User: A histidine sits among lysines and arginines at this site on the target, a threonyl/alanyl tRNA synthetase SAD domain-containing protein from unclassified Bacteroidota.

The target sequence is: MSEKKNYHAPMHSAEHILNRTMVNMFGCERSEKCHIERKKSKCDFVLEKAPTEDEVKLLEQKIKDVISQNYDITEKILSFDEADKIFNLKRITKEQNPKVRIISIGDYDDCPCIGKHVKNTGELANFRITTTSFNEGVFRVRFKV

The starting 63-residue minibinder is: QRSLYERLYDQLWDQFTDQAERLARQAAQNDPDYWANYYEYYYEYYDEDAAEARIERILRRIL

How do they meet?

Expert: Every structure and binding outcome here is a prediction, with no experimental measurement behind it. On the binder's first helix, Trp13 lies against target Glu37, Lys40, Ser41, Lys42 and Arg142, while Asp14 forms salt bridges with target Lys42, Arg140 and Arg142. Binder Thr17, Glu21 and Tyr42 meet that histidine, His35, and the third helix offers acidic side chains to target Arg38 and Lys39. Each mutant is built on and compared with the reference, the best design so far.

User: True or false: Asp18Arg/Tyr39Met changes binding very little.

Expert: False; predicted binding deteriorates sharply. In the reference, binder Asp18 pairs with target Arg140, and Tyr39 rests on target Lys5. Arginine facing arginine could be repulsive, but the mutant has no reliable pose to confirm this.

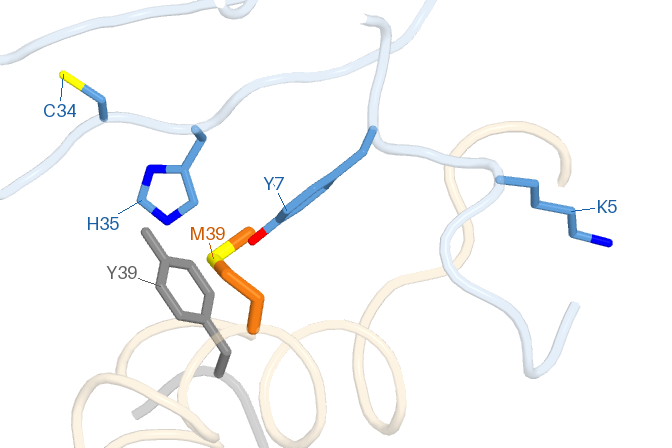
Tyr39Met near target Lys5 and His35, with the old side chain gray, the new one orange and target residues blue. Dashes in these pictures mark polar contacts in a single prediction; the text goes by what most predictions agree on, which may be fewer bonds.

User: Does Trp35Tyr/Glu44Ile compromise binding?

Expert: No, it roughly matches the reference in the predictions and is not kept. Either ring at binder position 35 lies against target Arg91, and position 44, also on the second helix, makes no lasting contact either way.

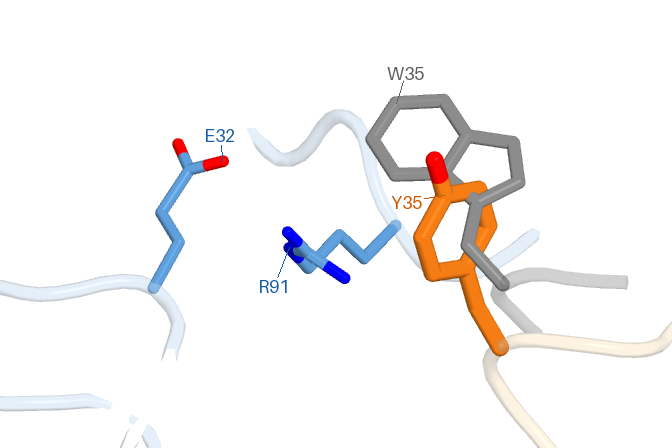
Trp35Tyr beside target Glu32 and Arg91.

User: Suppose someone swaps in Asp10Ser/Trp35Arg. Is that an upgrade?

Expert: Yes, a predicted upgrade, and it becomes the reference. Binder Ser10 keeps the hydrogen bond to target Thr131 and the packing against Thr131 and Arg142, but gives up target Lys40 and Thr130. Binder Arg35 loses tryptophan's contact with target Arg91. These losses do not explain the gain.

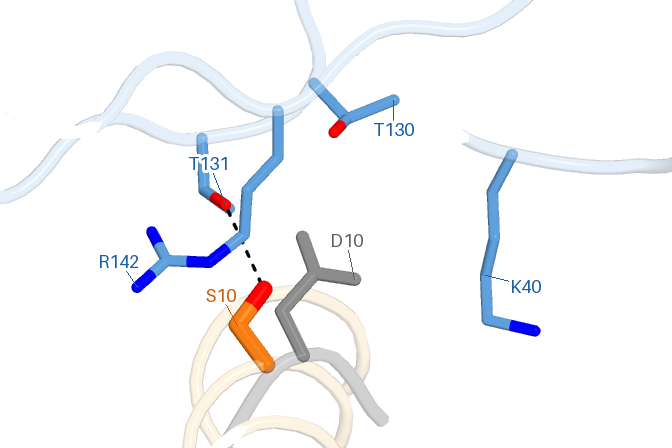
Asp10Ser among target Lys40, Thr130, Thr131 and Arg142.

User: Sort Asp33Tyr/Glu40Tyr/Tyr42Ile/Tyr43Asn into a bin: stronger binder, weaker binder or no change.

Expert: Stronger binder, as modelled, and all four mutations carry forward. Binder positions 40 and 42 release target Met1 and His35, while Tyr33 grazes target Arg91 and Thr93, and Asn43 grazes target Lys5. Elsewhere, binder Tyr38 now packs against and hydrogen-bonds to target His35, and Arg35 reaches target Lys33. The second helix may sit better, though no single mutation can take credit.

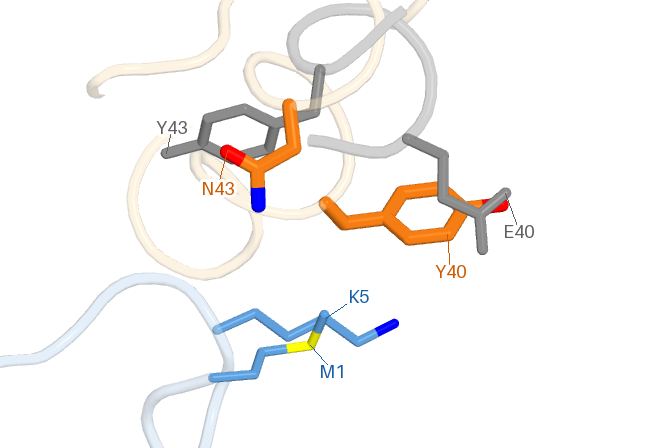
Glu40Tyr/Tyr43Asn with target Met1 and Lys5.

User: Does Asp14Asn/Arg35Gln/Glu48Tyr/Asp49Tyr make this a weaker binder?

Expert: Yes, far weaker by prediction, with no dependable pose. In the reference, binder Asp14 bridges its basic cluster, Glu48 and Asp49 pair with target Arg38, and Arg35 hydrogen-bonds to the backbone of target Glu32. Removing three acids probably spoils the match to this positive surface.

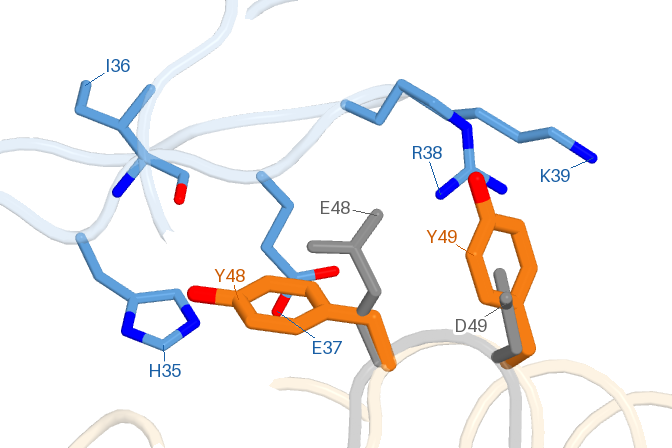
Glu48Tyr/Asp49Tyr laid onto the reference pose, near target Glu37, Arg38 and Lys39.

User: With Glu21Val/Arg35Leu/Tyr38Trp, would the binder hold on more firmly?

Expert: No, it is expected to hold far less firmly, and no clear pose emerges. Valine cannot reproduce binder Glu21's salt bridge to target Lys33, leucine cannot supply arginine's hydrogen bond, and tryptophan lacks the hydroxyl that Tyr38 offers target His35. Any of these could matter.

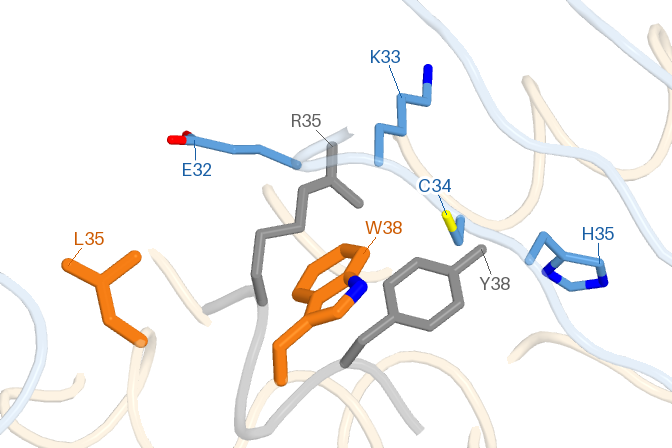
Arg35Leu/Tyr38Trp laid onto the reference pose, beside target Glu32, Lys33 and His35.

User: True or false: Glu6Asp/Ser10Asp/Gln19Glu/Arg35Ala makes little difference.

Expert: False; computed binding falls steeply. The shorter binder Asp6 loses the salt bridge to target Arg128, and Ala35 trades target Glu32 and Lys33 for Arg91. Binder Asp10 regains its bridge to target Lys40, apparently without compensating, while position 19 stays out of contact.

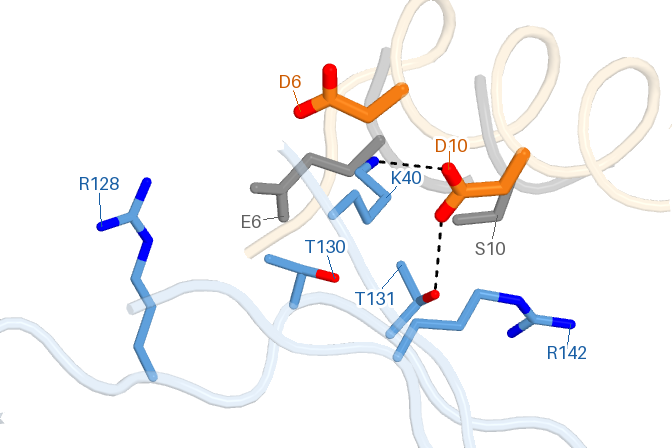
Glu6Asp/Ser10Asp with target Lys40, Arg128, Thr131 and Arg142.

User: Does Tyr40Ser/Ala53Arg/Arg54Glu compromise binding?

Expert: No, it is a predicted improvement and the new reference. Binder Ser40 just brushes target Met1, where tyrosine has no stable contact, and positions 53 and 54 on the third helix remain off the interface. The contacts leave this gain unexplained.

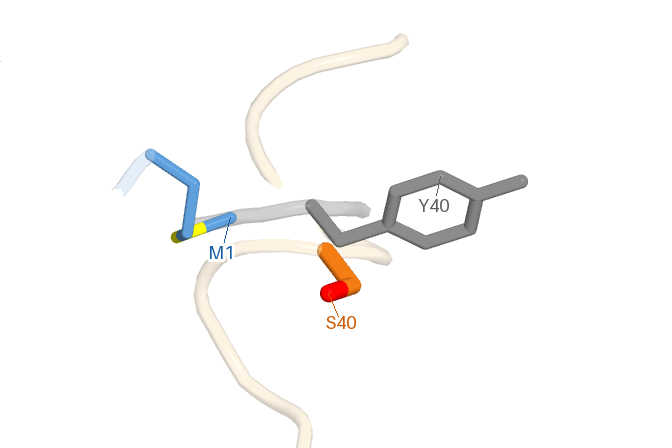
Tyr40Ser near target Met1.

User: Suppose Arg2Tyr/Tyr39Arg/Ser40Trp goes in. Is that an upgrade?

Expert: No, a large predicted downgrade. Binder Tyr2 gains contacts with target Thr130, Thr131 and Thr132, and Trp40 finds no partner. Binder Arg39 only skims target His12, losing tyrosine's packing against target Lys5 and its hydrogen bond to the Ile36 backbone. Binder Tyr38 also releases target His35, so second-helix losses seem to outweigh the new contacts.

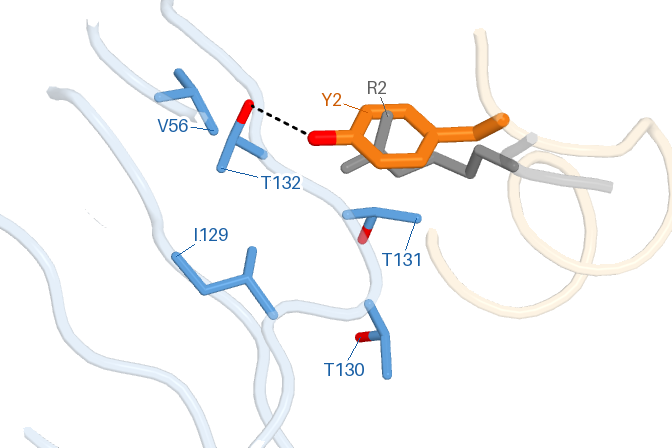
Arg2Tyr alongside target Thr130, Thr131 and Thr132.

User: Where does Tyr39Phe/Ser40Asp belong: stronger, weaker or unchanged?

Expert: Much weaker, as predicted. Binder Phe39 loses both target Lys5 and the backbone bond to Ile36, while Asp40 brushes target Met1 as serine does. The missing tyrosine hydroxyl is the likelier cause, although it is not tested alone.

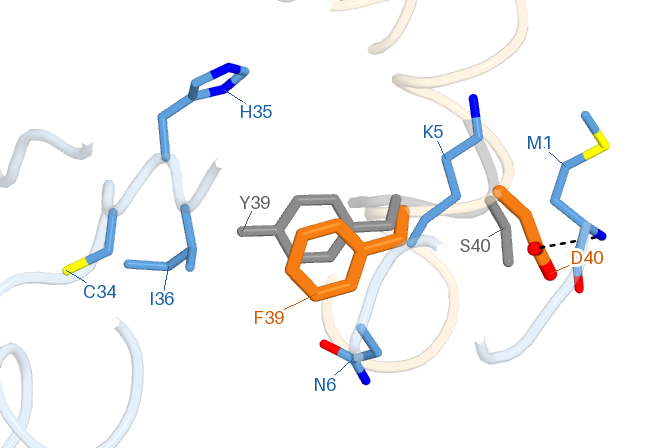
Tyr39Phe/Ser40Asp near target Met1, Lys5 and Ile36.

User: Does Arg2Glu/Ser10Pro/Tyr33Phe/Tyr39Phe weaken the binder?

Expert: Yes, modelled binding is far weaker. Binder Phe33 and Phe39 still touch target Thr93 and Lys5, and position 2 stays free, but hydrogen bonds to target Thr131, Ile36 and His35 disappear. Proline may also distort the first helix, where Glu6 loses target Arg128.

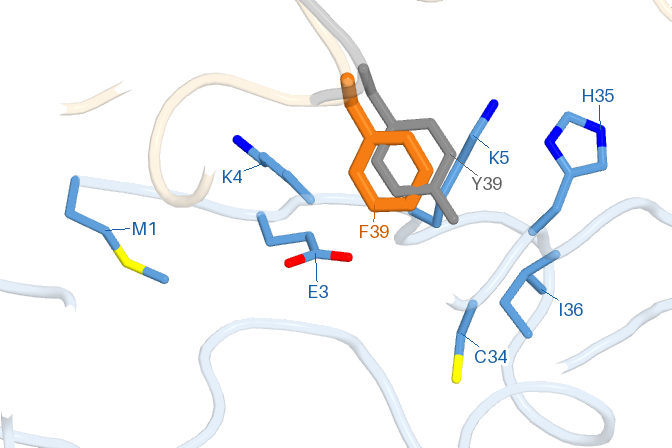
Tyr39Phe with target Lys5, His35 and Ile36.

User: Would Arg2Gln/Glu6Asp/Asn43Tyr/Ala50Glu give a firmer hold?

Expert: No, a much looser one is predicted. Binder Asp6 again fails to pair with target Arg128, suggesting that glutamate's extra reach matters. Binder Tyr43 loses a faint contact with target Lys4, positions 2 and 50 remain unengaged, and Trp13 slips off target His35.

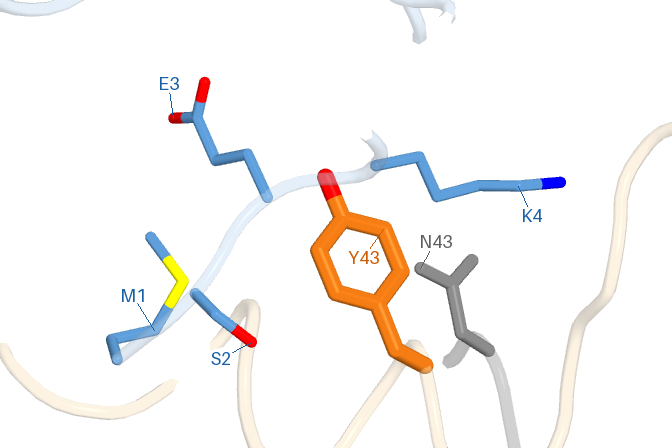
Asn43Tyr near target Met1 and Lys4.

User: True or false: Arg2Tyr/Arg35Met/Glu48Arg leaves binding much the same.

Expert: False; predicted binding deteriorates greatly, leaving no trustworthy pose. In the reference, binder Glu48 pairs with target Lys4 and hydrogen-bonds to the backbone of target Arg38, so arginine there may be repelled. Methionine also lacks the polar group that binder Arg35 offers target Glu32.

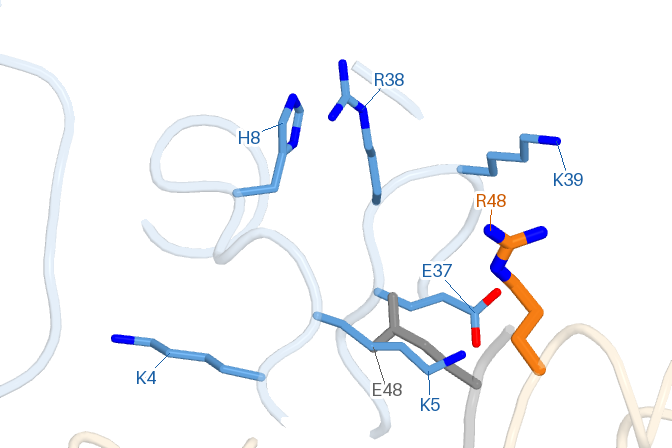
Glu48Arg among target Lys4, Glu37 and Arg38.

User: Does Asp14Glu/Glu21Gln/Tyr38Ile/Tyr46Asn compromise binding?

Expert: Yes, severely in the predictions, and the pose is uncertain. The binder loses the charge facing target Lys33 and two rings that contact target His35, including Tyr46, which also hydrogen-bonds to target Glu37. Binder Glu14 keeps its charge, but the effect of its added length cannot be separated out.

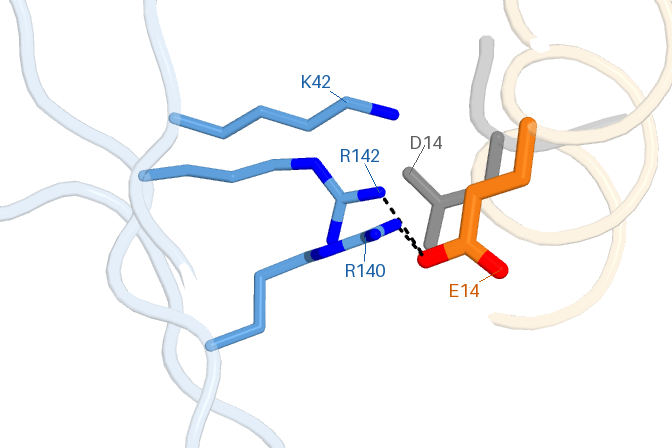
Asp14Glu facing target Lys42, Arg140 and Arg142.

User: Suppose the binder carries Tyr9Trp/Glu48Arg. Is that an upgrade?

Expert: No, a major computed downgrade, without a convincing pose. Tryptophan removes the hydroxyl of binder Tyr9, which packs against and hydrogen-bonds to target Lys40. Both mutants containing Glu48Arg fare badly, which casts suspicion on the charge reversal without isolating it.

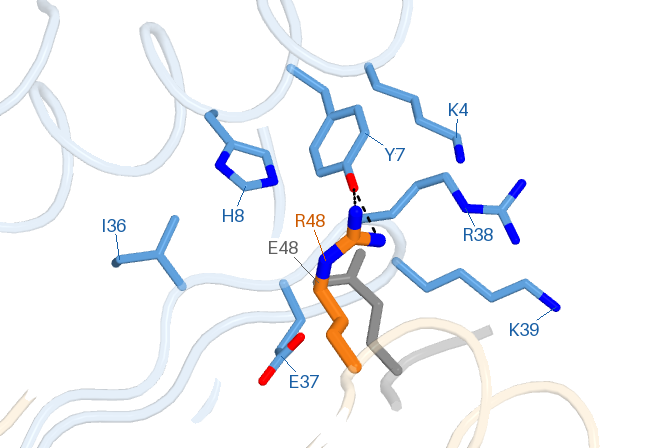
Glu48Arg near target Lys4, Glu37, Arg38 and Lys39.

User: Sort Arg2Gln/Ser10Asp/Trp13His/Tyr33Asn: stronger, weaker or no change?

Expert: Far weaker as modelled, with a shifted pose. Binder His13 reaches only target Glu37 and Lys42, a fraction of tryptophan's footprint, and Asn33 scarcely meets target Thr93. Binder Asp10 gains salt bridges to target Lys40 and Arg142, and Gln2 touches target Thr131, but these apparently cannot replace the lost packing.

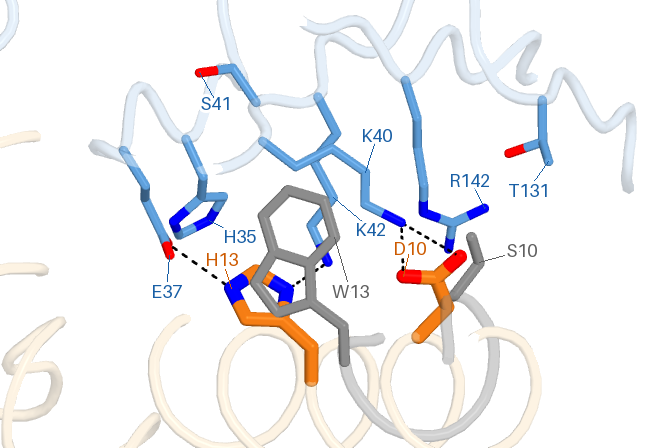
Ser10Asp/Trp13His with target Glu37, Lys40, Lys42 and Arg142.

User: Does Arg2Leu/Trp13Met/Asp18Asn/Tyr33Gln make a weaker binder?

Expert: Yes, a far weaker one is predicted, with no settled pose. In the reference, binder Arg2 and Asp18 make little or no contact, whereas Trp13 spans the site and Tyr33 leans on target Thr93. Flexible methionine probably cannot cover the same surface as tryptophan's broad ring.

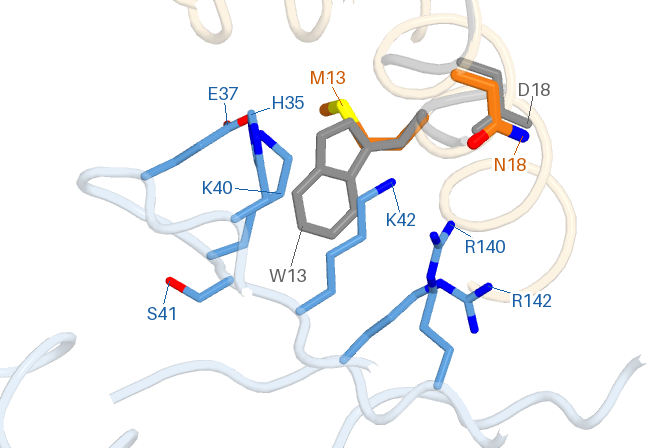
Trp13Met/Asp18Asn laid onto the reference pose, near target Glu37, Lys42 and Arg140.

User: With Trp13Gln/Arg35Ala/Tyr39Ile/Ser40Ile, would the binder hold more firmly?

Expert: No, far less firmly by prediction, and it cannot be placed reliably. Binder Ser40 has little contact to lose, but the other mutations remove the central ring and the side chains that bond to the target backbone at Glu32 and Ile36. The damage may well be shared.

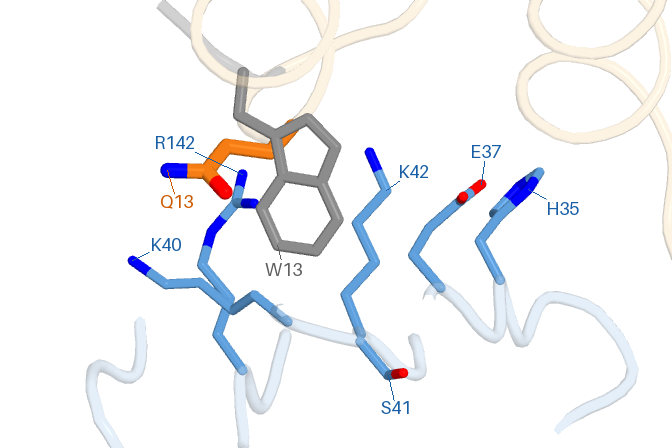
Trp13Gln among target His35, Glu37, Lys42 and Arg142.

User: Which design is best overall?

Expert: The one carrying Asp10Ser/Asp33Tyr/Trp35Arg/Glu40Ser/Tyr42Ile/Tyr43Asn/Ala53Arg/Arg54Glu. It is predicted to bind far better than the start, with a confidently modelled interface.

Its sequence is: QRSLYERLYSQLWDQFTDQAERLARQAAQNDPYYRANYYSYINEYYDEDAAEREIERILRRIL

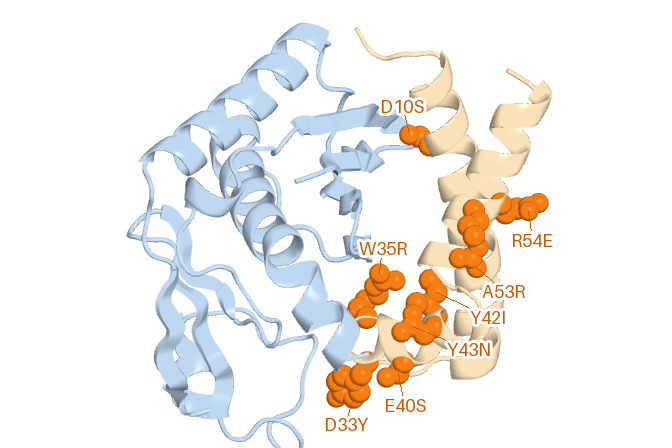
The final complex, with the target pale blue, the binder pale orange and side chains that differ from the start as orange spheres.

User: What does this target want from a binder?

Expert: The predictions favor aromatic packing surrounded by well-placed acids, though each preference is inferred from combined mutations. On the first helix, that means broad Trp13 across the center, Asp14 at target Lys42, Arg140 and Arg142, and glutamates at positions 6 and 21 reaching target Arg128 and Lys33. Small, polar Ser10 suits target Thr131.

Further along, they favor binder tyrosines that both pack and hydrogen-bond: Tyr38 at target His35, Tyr39 at target Lys5 and Ile36, and Tyr46 at target Glu37. Binder Arg35 bonds to the backbone of target Glu32, while acidic Glu48, Asp49 and Glu52 meet target Lys4, Arg38 and Lys39.

They argue against shrinking binder Trp13, replacing Tyr39 even with phenylalanine, shortening Glu6, or removing the negative charge at positions 14, 21 and 48.